# Designing a minibinder against a streptococcal DUF4325 protein

The starting design is a helical minibinder of 91 residues, set against a DUF4325 domain-containing protein from Streptococcus. Every structure and binding outcome here is a computer prediction, not a measurement.

Target sequence: MKEIKLTFKKTYISLAGNPEGKEIFKNQIKPYIQDEEKIKLIFPPEIENVASSFFQGLFEEELEKIGKKRVESKYTLVFENENLDYSIKEAID

Starting design: MSKKEEKKLIKKLENILIELISIVERNGDEKQIKKARKRAKEAKKSKDALKYKKEVYKVVGKMINENPEILTGPNADPDFVIELLNLMKSR

Backbone model:
């Protein structure tokens, strides 16, 4: 399982917006993945809130390429902030 | 309003708050950011859907007045702007 720790400016505690999600995928995920790998995405502890629009942008390209069920099995979300607990299924719902 | 509709409304309002805070975090100064986070925390304390709705509408209005680039800035998300306009119409 490949682990990718996402990085953001330290002042950001909230993630939202489809364009921002797309940029994170393009810059921090897409260059480091292959189709057959299982991927763990690790959100750093300063992130306290994530809106549905951010997840939509983050996974849009993968959902178009391989579909919802394969994205659900490919990706695992891990939040270092103890107060967040989103499953991949909830994120792409 | 049904329980299903109430749950959808609460989730929609929560996403709107996160969107607004995110915009303020990226465009505002330190004072604006602290104020936006405080407003969002107070709104999240509401356990009642009607009270939460009222608090979110109030916070949305204040944040738009304080940060007009939410609607008109170069990085405005058109889908979010439509969502905000629809929310303000249904008040």
């Amino acid at each position: 399982m490949k682990e990718i720790k996402l990085t953001f400016k330290k002042t950001y505690i909230s993630l939202a917006g489809n364009p921002e999600g797309k940029e994170i995928f393009k810059n921090q995920i897409k260059p480091y993945i292959q189709d057959e790998e299982k991927i763990k995405l690790i959100f750093p502890p300063e992130i306290e809130n994530v809106a549905s629009s951010f997840f939509q942008g983050l996974f849009e390209e993968e959902l178009e390429k391989i579909g919802k069920k394969r994205v659900e099995s490919k990706y695992t979300l891990v939040f270092e902030n103890e107060n967040l607990d989103y499953s991949i299924k909830e994120a792409i719902d | 309003m049904s329980k299903k509709e109430e749950k959808k409304l609460i989730k929609k309002l929560e996403n709107i708050l996160i969107e607004l805070i995110s915009i303020v975090e990226r465009n505002g100064d330190e004072k604006q950011i602290k104020k936006a986070r405080k407003r969002a925390k107070e709104a999240k304390k509401s356990k009642d859907a009607l009270k939460y709705k009222k608090e979110v509408y109030k916070v949305v209005g204040k944040m738009i007045n304080e940060n007009p680039e939410i609607l008109t800035g170069p990085n405005a998300d058109p889908d979010f702007v439509i969502e905000l306009l629809n929310l303000m119409k249904s008040r």

The binder lays its first helix across two largely loop segments of the target, T11 to E20 and N49 to S53. Binder residues N15, I18 and E19 meet the second segment, with E19 also reaching the first, where S22, E25 and R26 sit. From helix 2, R37 extends to target T11 and I13, while K44, in a binder loop, hydrogen-bonds to target N49.

## 1. R26A

Binder R26 rests against target Y12, hydrogen-bonds to the S14 backbone and forms a salt bridge with E20. With alanine here, predicted affinity is far lower, and no reliable pose emerges. A methyl group offers neither arginine's reach nor its charge, which probably explains the loss.

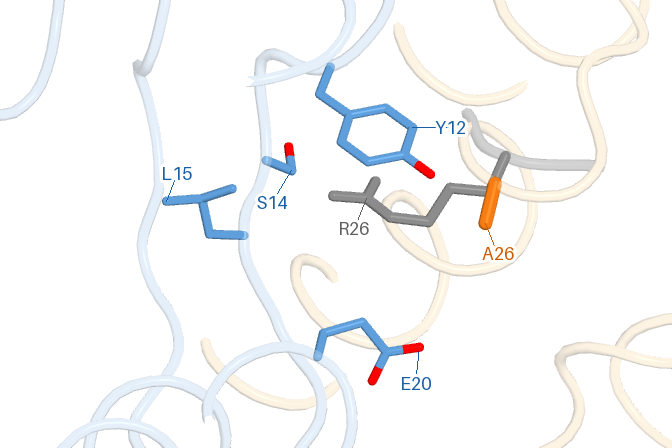
R26A near target Y12, S14, L15 and E20, with the old side chain gray, the new one orange and target residues blue. Here and below, any dashes link polar atoms that lie close in one sampled model; the text follows the consensus of the predictions, so the two can differ.

## 2. N15L + I18F

Binder N15 hydrogen-bonds to target S52, including its backbone, and I18 lies against N49, V50 and A51. The pair makes a much poorer predicted binder, with no dependable placement. Leucine cannot make asparagine's hydrogen bonds and phenylalanine may be too bulky, so either could be responsible.

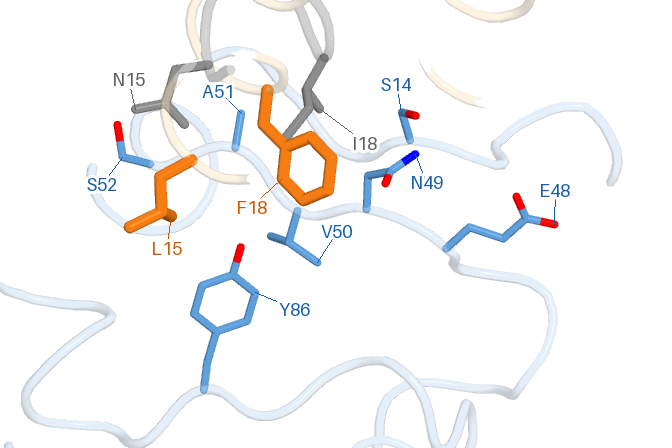
N15L and I18F beside target S14, E48 to S52 and Y86.

## 3. E25Q

Binder E25 nestles against target I13 and S14, hydrogen-bonding to their backbone and the S14 side chain. Glutamine lowers predicted affinity sharply and leaves the pose uncertain. It is nearly the same size but swaps an accepting oxygen for a donating NH2, suggesting that this loop prefers a charged carboxylate.

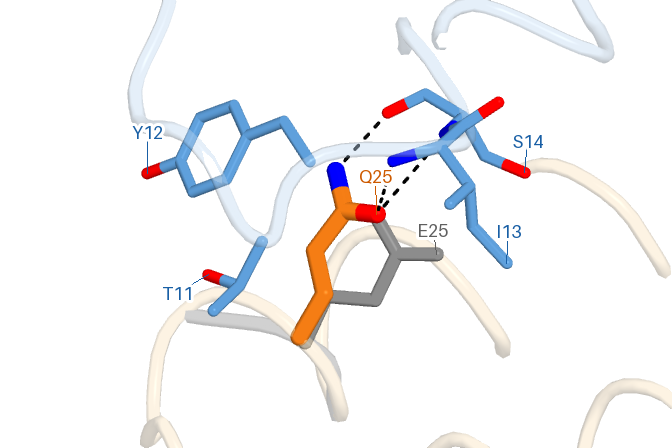
E25Q alongside target T11, Y12, I13 and S14.

## 4. N15T + R37I

Binder N15 bonds to target S52, while R37 hydrogen-bonds to the T11 backbone and leans on I13. This design is a far poorer predicted binder and cannot be placed with confidence. Threonine may fall short of S52, and isoleucine has no side-chain donor for T11.

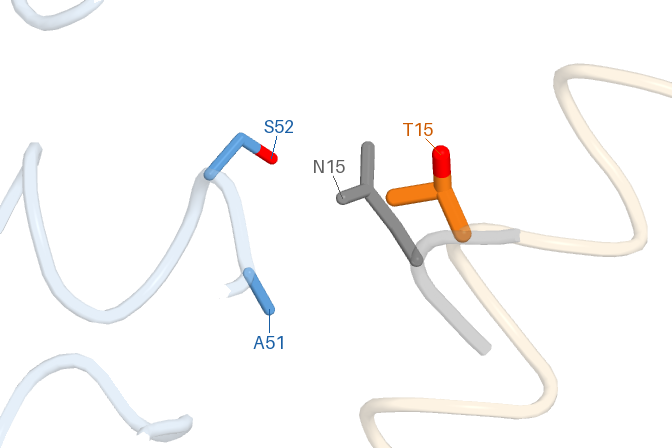
N15T next to target A51 and S52.

## 5. N15S + R37M

The same binder contacts with target S52, T11 and I13 are in play. Predicted affinity is again much lower, without a trustworthy pose. Serine is polar but short, and methionine is long but lacks arginine's donors, so both may give up hydrogen bonds.

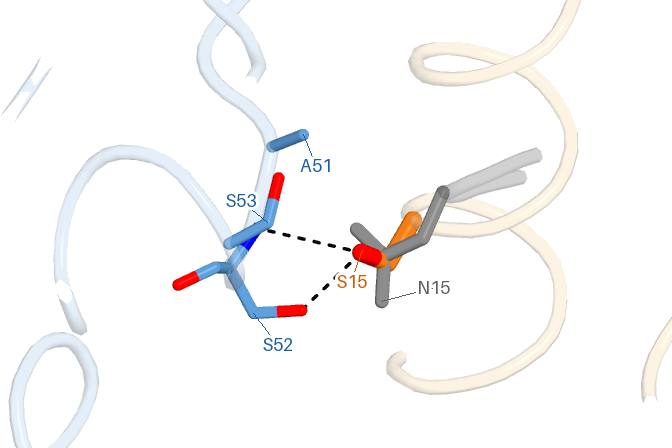
N15S near target A51, S52 and S53.

## 6. R37L + D77L

Alongside the R37 contacts with target T11 and I13, this design alters D77, a binder loop residue that grazes target G17, N18 and P19. It is a much poorer predicted binder, and its docking is unresolved. Losing the T11 bond is a plausible cause, though a contribution from D77L cannot be excluded.

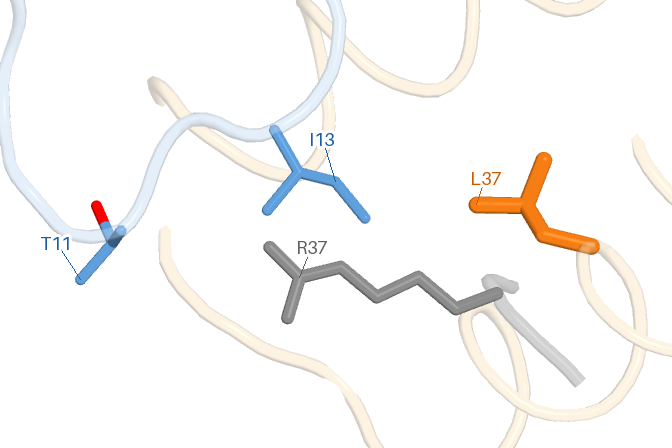
R37L, laid onto the earlier design's pose, with target T11 and I13.

## 7. E19I + R37K

Binder E19 touches target A16 and hydrogen-bonds to S53, and R37 bonds to the T11 backbone. Predicted affinity ends up far lower, with no convincing pose. Lysine keeps the charge but lacks arginine's broad guanidinium group, while isoleucine puts a branched hydrocarbon beside S53. Their effects cannot be separated.

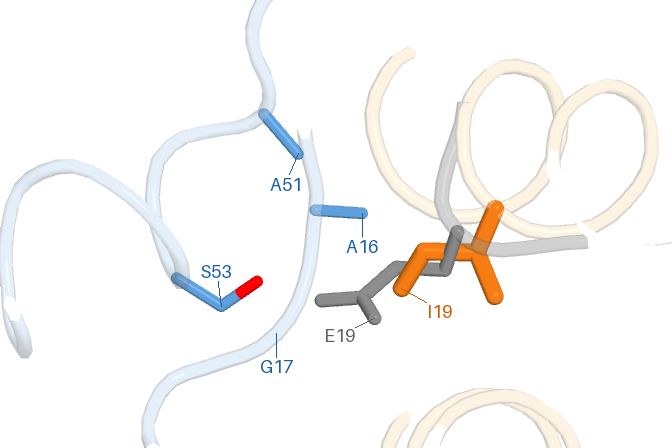
E19I beside target A16, G17, A51 and S53.

## 8. N15S + R26H

Binder N15 engages target S52, and R26 spans Y12, S14 and E20. Together the changes give a much poorer predicted binder whose position is uncertain. Both side chains get shorter, and histidine, usually neutral, is an unlikely substitute in the salt bridge.

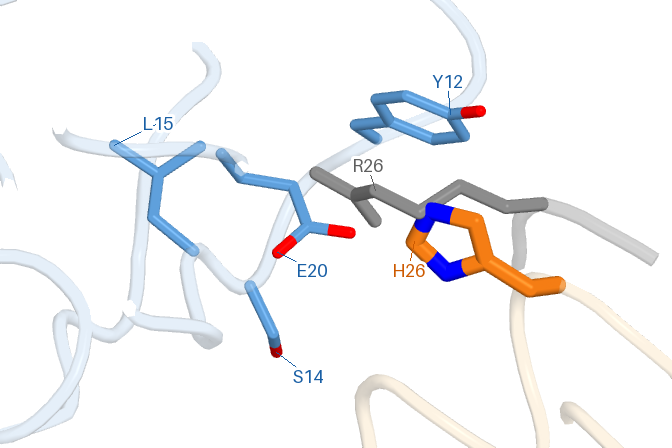
R26H near target Y12, S14, L15 and E20.

## 9. E19H

Binder E19, which contacts target A16 and hydrogen-bonds to S53, now changes alone. The result is a better predicted binder and becomes the current lead. H19 stays against A16 but drops the S53 bond, so that bond appears dispensable. Removing a negative charge near the target's E20 may help, though the contacts do not establish why.

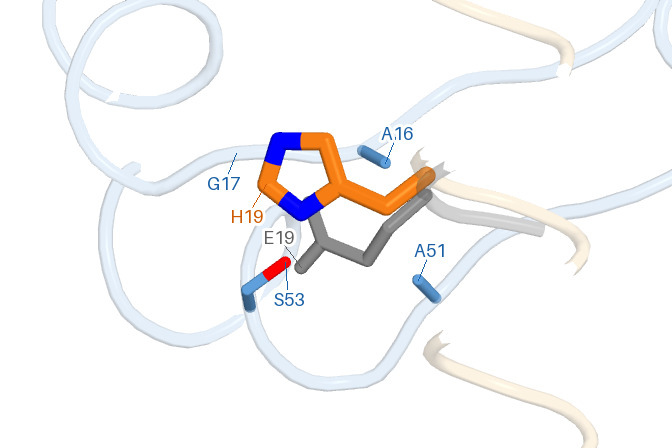
E19H among target A16, G17, A51 and S53.

## 10. E25D + R37Q

In the current lead, binder E25 touches target Y12 and hydrogen-bonds to I13 and S14, while R37 reaches T11. Predicted affinity is far lower after these changes, and no firm pose is found. Both replacements remain polar but are shorter, perhaps too short for the loop backbone. Glutamine also gives up a charge.

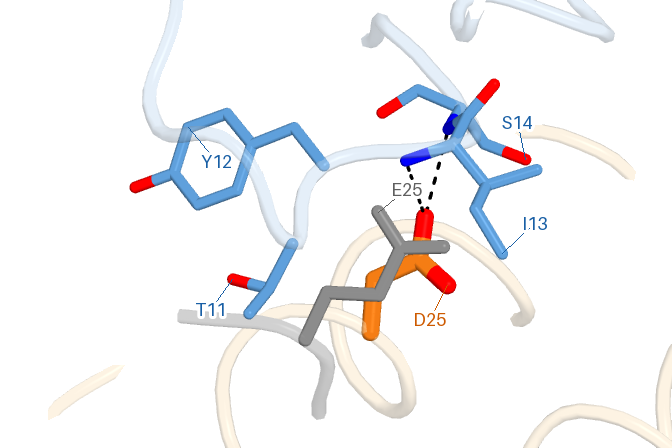
E25D next to target T11, Y12, I13 and S14.

## 11. G61P + K89L

Binder G61 in helix 3 and K89 in helix 5 have no lasting contact with the target. Predicted affinity is higher, so both changes join E19H in the current lead. Neither new residue engages the target steadily, leaving the gain unexplained by contacts. Proline restricts the backbone and might alter the binder's shape, but neither change is tested alone.

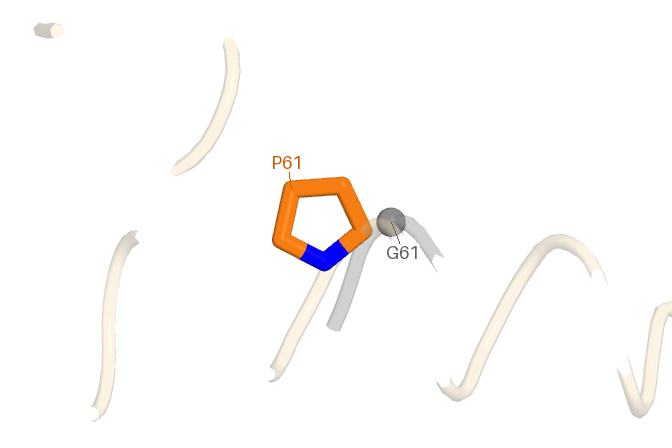
G61P, with no target residue close enough to draw.

## 12. S22A + D77A

Binder S22 sits against target S14, and D77 skims G17 to P19. The double alanine is a much poorer predicted binder. A22 still meets S14, while A77 loses its light touch on the target. Either the serine hydroxyl or the aspartate may matter more than these modest contacts suggest.

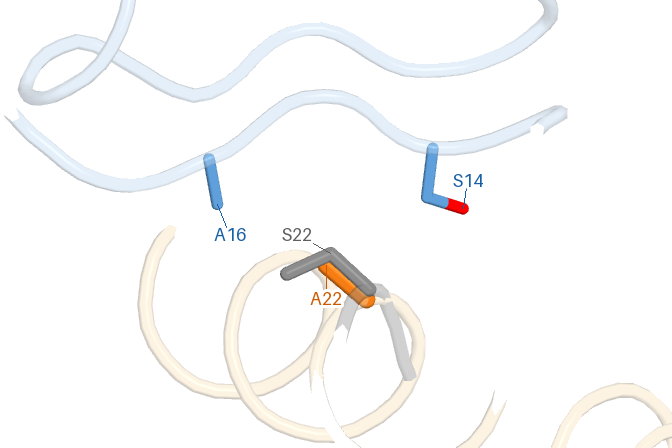
S22A beside target S14 and A16.

## 13. R37H + D77E

Binder R37 bonds to the target T11 backbone and touches I13, with D77 at the fringe near G17 to P19. Predicted affinity is lower. H37 keeps the I13 contact but loses the T11 bond, and E77 makes no consistent contact. Histidine seems able to cover I13 without reaching the backbone, although either change could account for the decline.

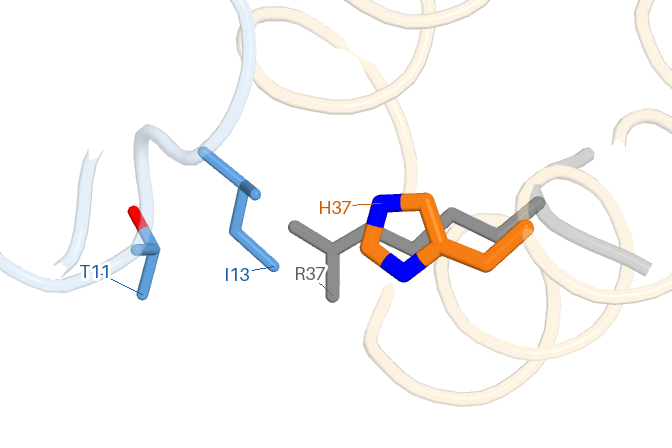
R37H with target T11 and I13.

## 14. E25Y + R26H

Binder E25 and R26 together grip target Y12 to S14, and R26 also pairs with E20. Replacing both yields a far poorer predicted binder with no reliable docking. The rings remove both charges and probably cannot reproduce the hydrogen bonds to the loop.

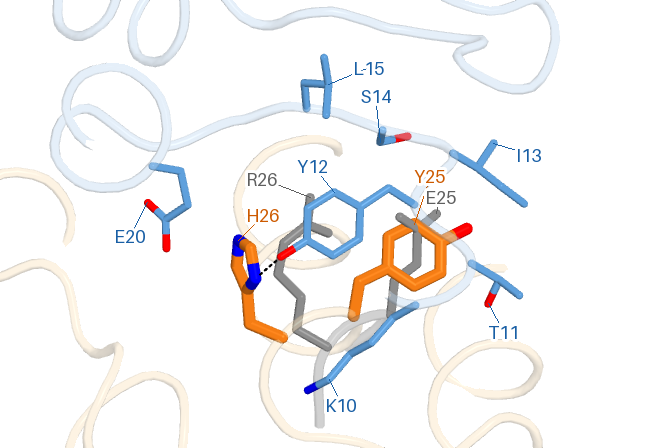
E25Y and R26H facing target K10 to L15 and E20.

## 15. H19I + R37K

Binder H19 rests on target A16, and R37 contacts T11 and I13. Predicted affinity is much lower, and the pose is uncertain. This repeats the residue pairing of design 7, so the intervening changes do not rescue it, and it remains unclear which residue is unsuitable.

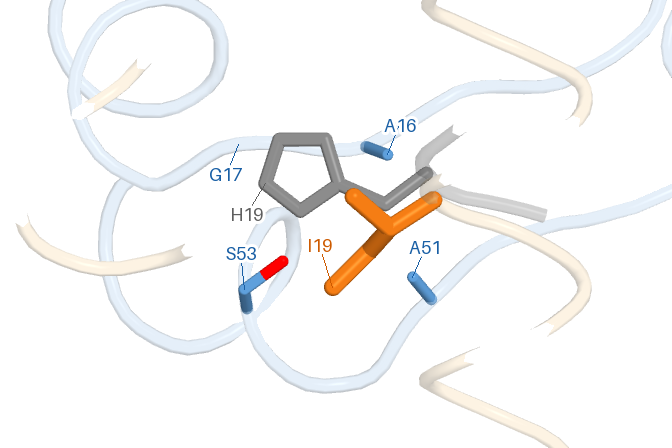
H19I near target A16, G17, A51 and S53.

## 16. R26E

Binder R26 contacts target Y12, bonds to the S14 backbone and pairs with E20. Reversing its charge makes a much poorer predicted binder that lacks a credible pose. Glutamate would probably repel E20, and it cannot donate a hydrogen bond to the backbone.

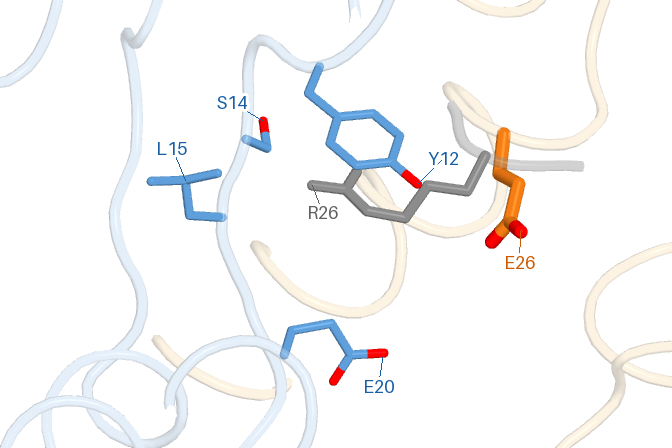
R26E beside target Y12, S14, L15 and E20.

## 17. R26A + D77E

Binder R26 ties together target Y12, S14 and E20, while D77 brushes G17 to P19. Predicted affinity is far lower, though a pose does emerge. A26 retains only the Y12 contact, and E77 brings its negative charge close to target E20.

Elsewhere, binder N15 trades its bond to the S52 side chain for bonds to S53, K11 meets S52, I18 leaves V50 and E25 leaves Y12. The interface appears to shift without arginine, which fits the drop in design 1, and repulsion from E77 may add to the cost.

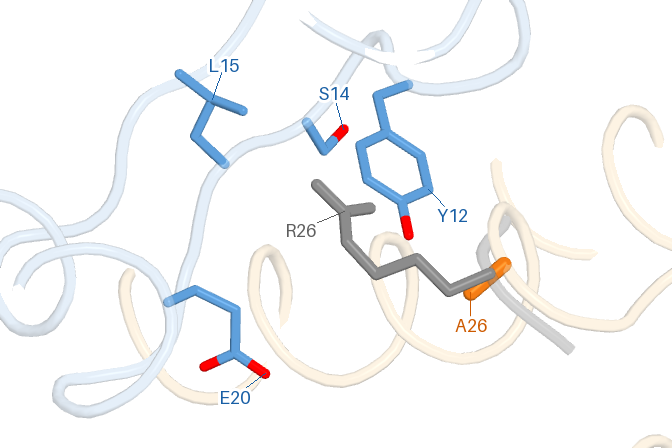
R26A with target Y12, S14, L15 and E20.

## 18. I21V + Y57K

Binder I21 in helix 1 only grazes target S14, and Y57 in helix 3 has no persistent target contact. This design is a better predicted binder, and both changes enter the current lead. V21 still just brushes S14 and K57 makes no regular contact, so the interface offers no clear explanation. An indirect effect on the binder's fold or charge is possible.

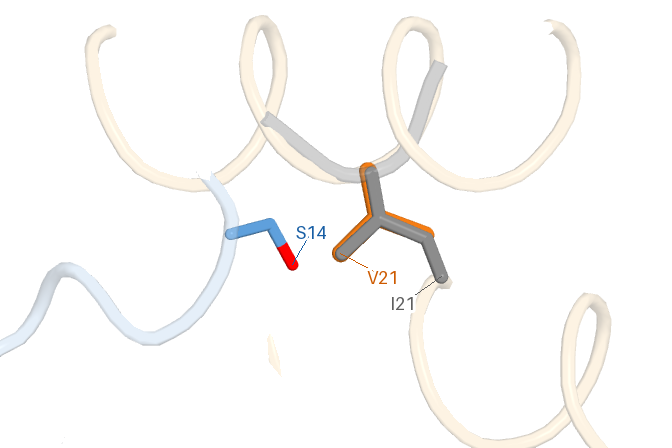
I21V next to target S14.

## 19. H19Y + S22V

Binder H19 lies against target A16, and S22 against S14. With the larger pair, predicted affinity is much lower. Y19 adds contact with G17, and V22 with L15 and A16, but binder E25 no longer nestles against Y12 and I13, and R26 sits less snugly against E20. The added bulk may ease these neighbors away from their partners.

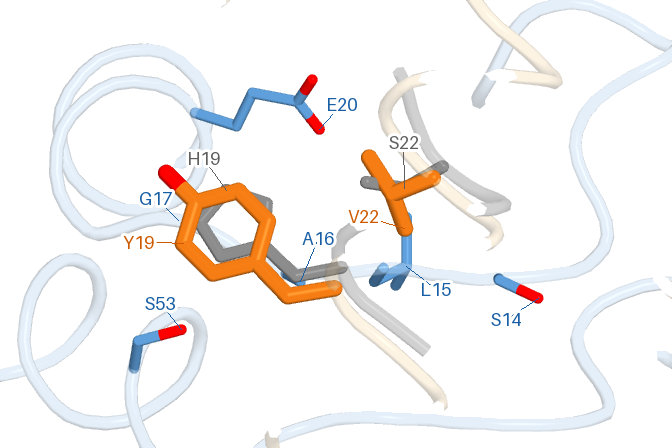
H19Y and S22V beside target S14 to G17, E20 and S53.

## What this target wants

The best design overall is design 18, carrying E19H + I21V + Y57K + G61P + K89L. It is a far better predicted binder than the start, and its interface is modeled with confidence.

Final design: MSKKEEKKLIKKLENILIHLVSIVERNGDEKQIKKARKRAKEAKKSKDALKYKKEVKKVVPKMINENPEILTGPNADPDFVIELLNLMLSR

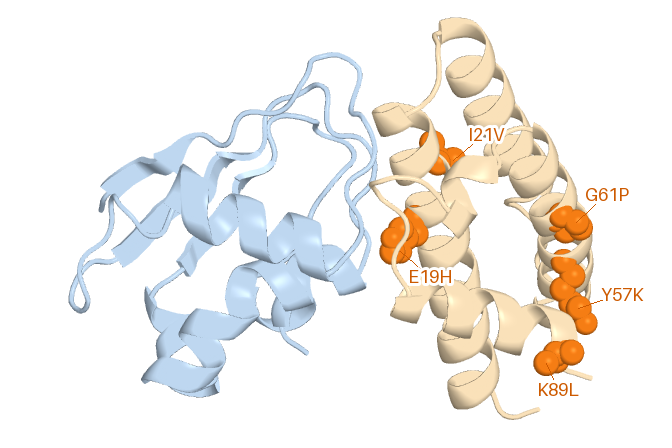
The final complex, with the target pale blue, the binder pale orange and side chains that differ from the start as orange spheres.

The predictions favor keeping the polar grip on the target's T11 to S14 loop. Single changes give the clearest evidence: binder position 25 needs glutamate's hydrogen-bond acceptors, and position 26 needs arginine's long, positive side chain to reach the S14 backbone and E20. Arginine at 37, bonding to the T11 backbone, and asparagine at 15, bonding to S52, also look worth keeping, as do isoleucine at 18 against N49 to A51 and a small serine at 22. These are only ever changed in pairs, so their individual roles are less certain.

At binder position 19, histidine against target A16 is favored over glutamate. The other gains come from paired changes at the rim or away from the interface, for reasons the contacts do not reveal. The predictions argue against shortening or neutralizing the side chains that bond to the target's backbone, placing negative charge near its E20, and adding bulk at binder positions 19 and 22 together.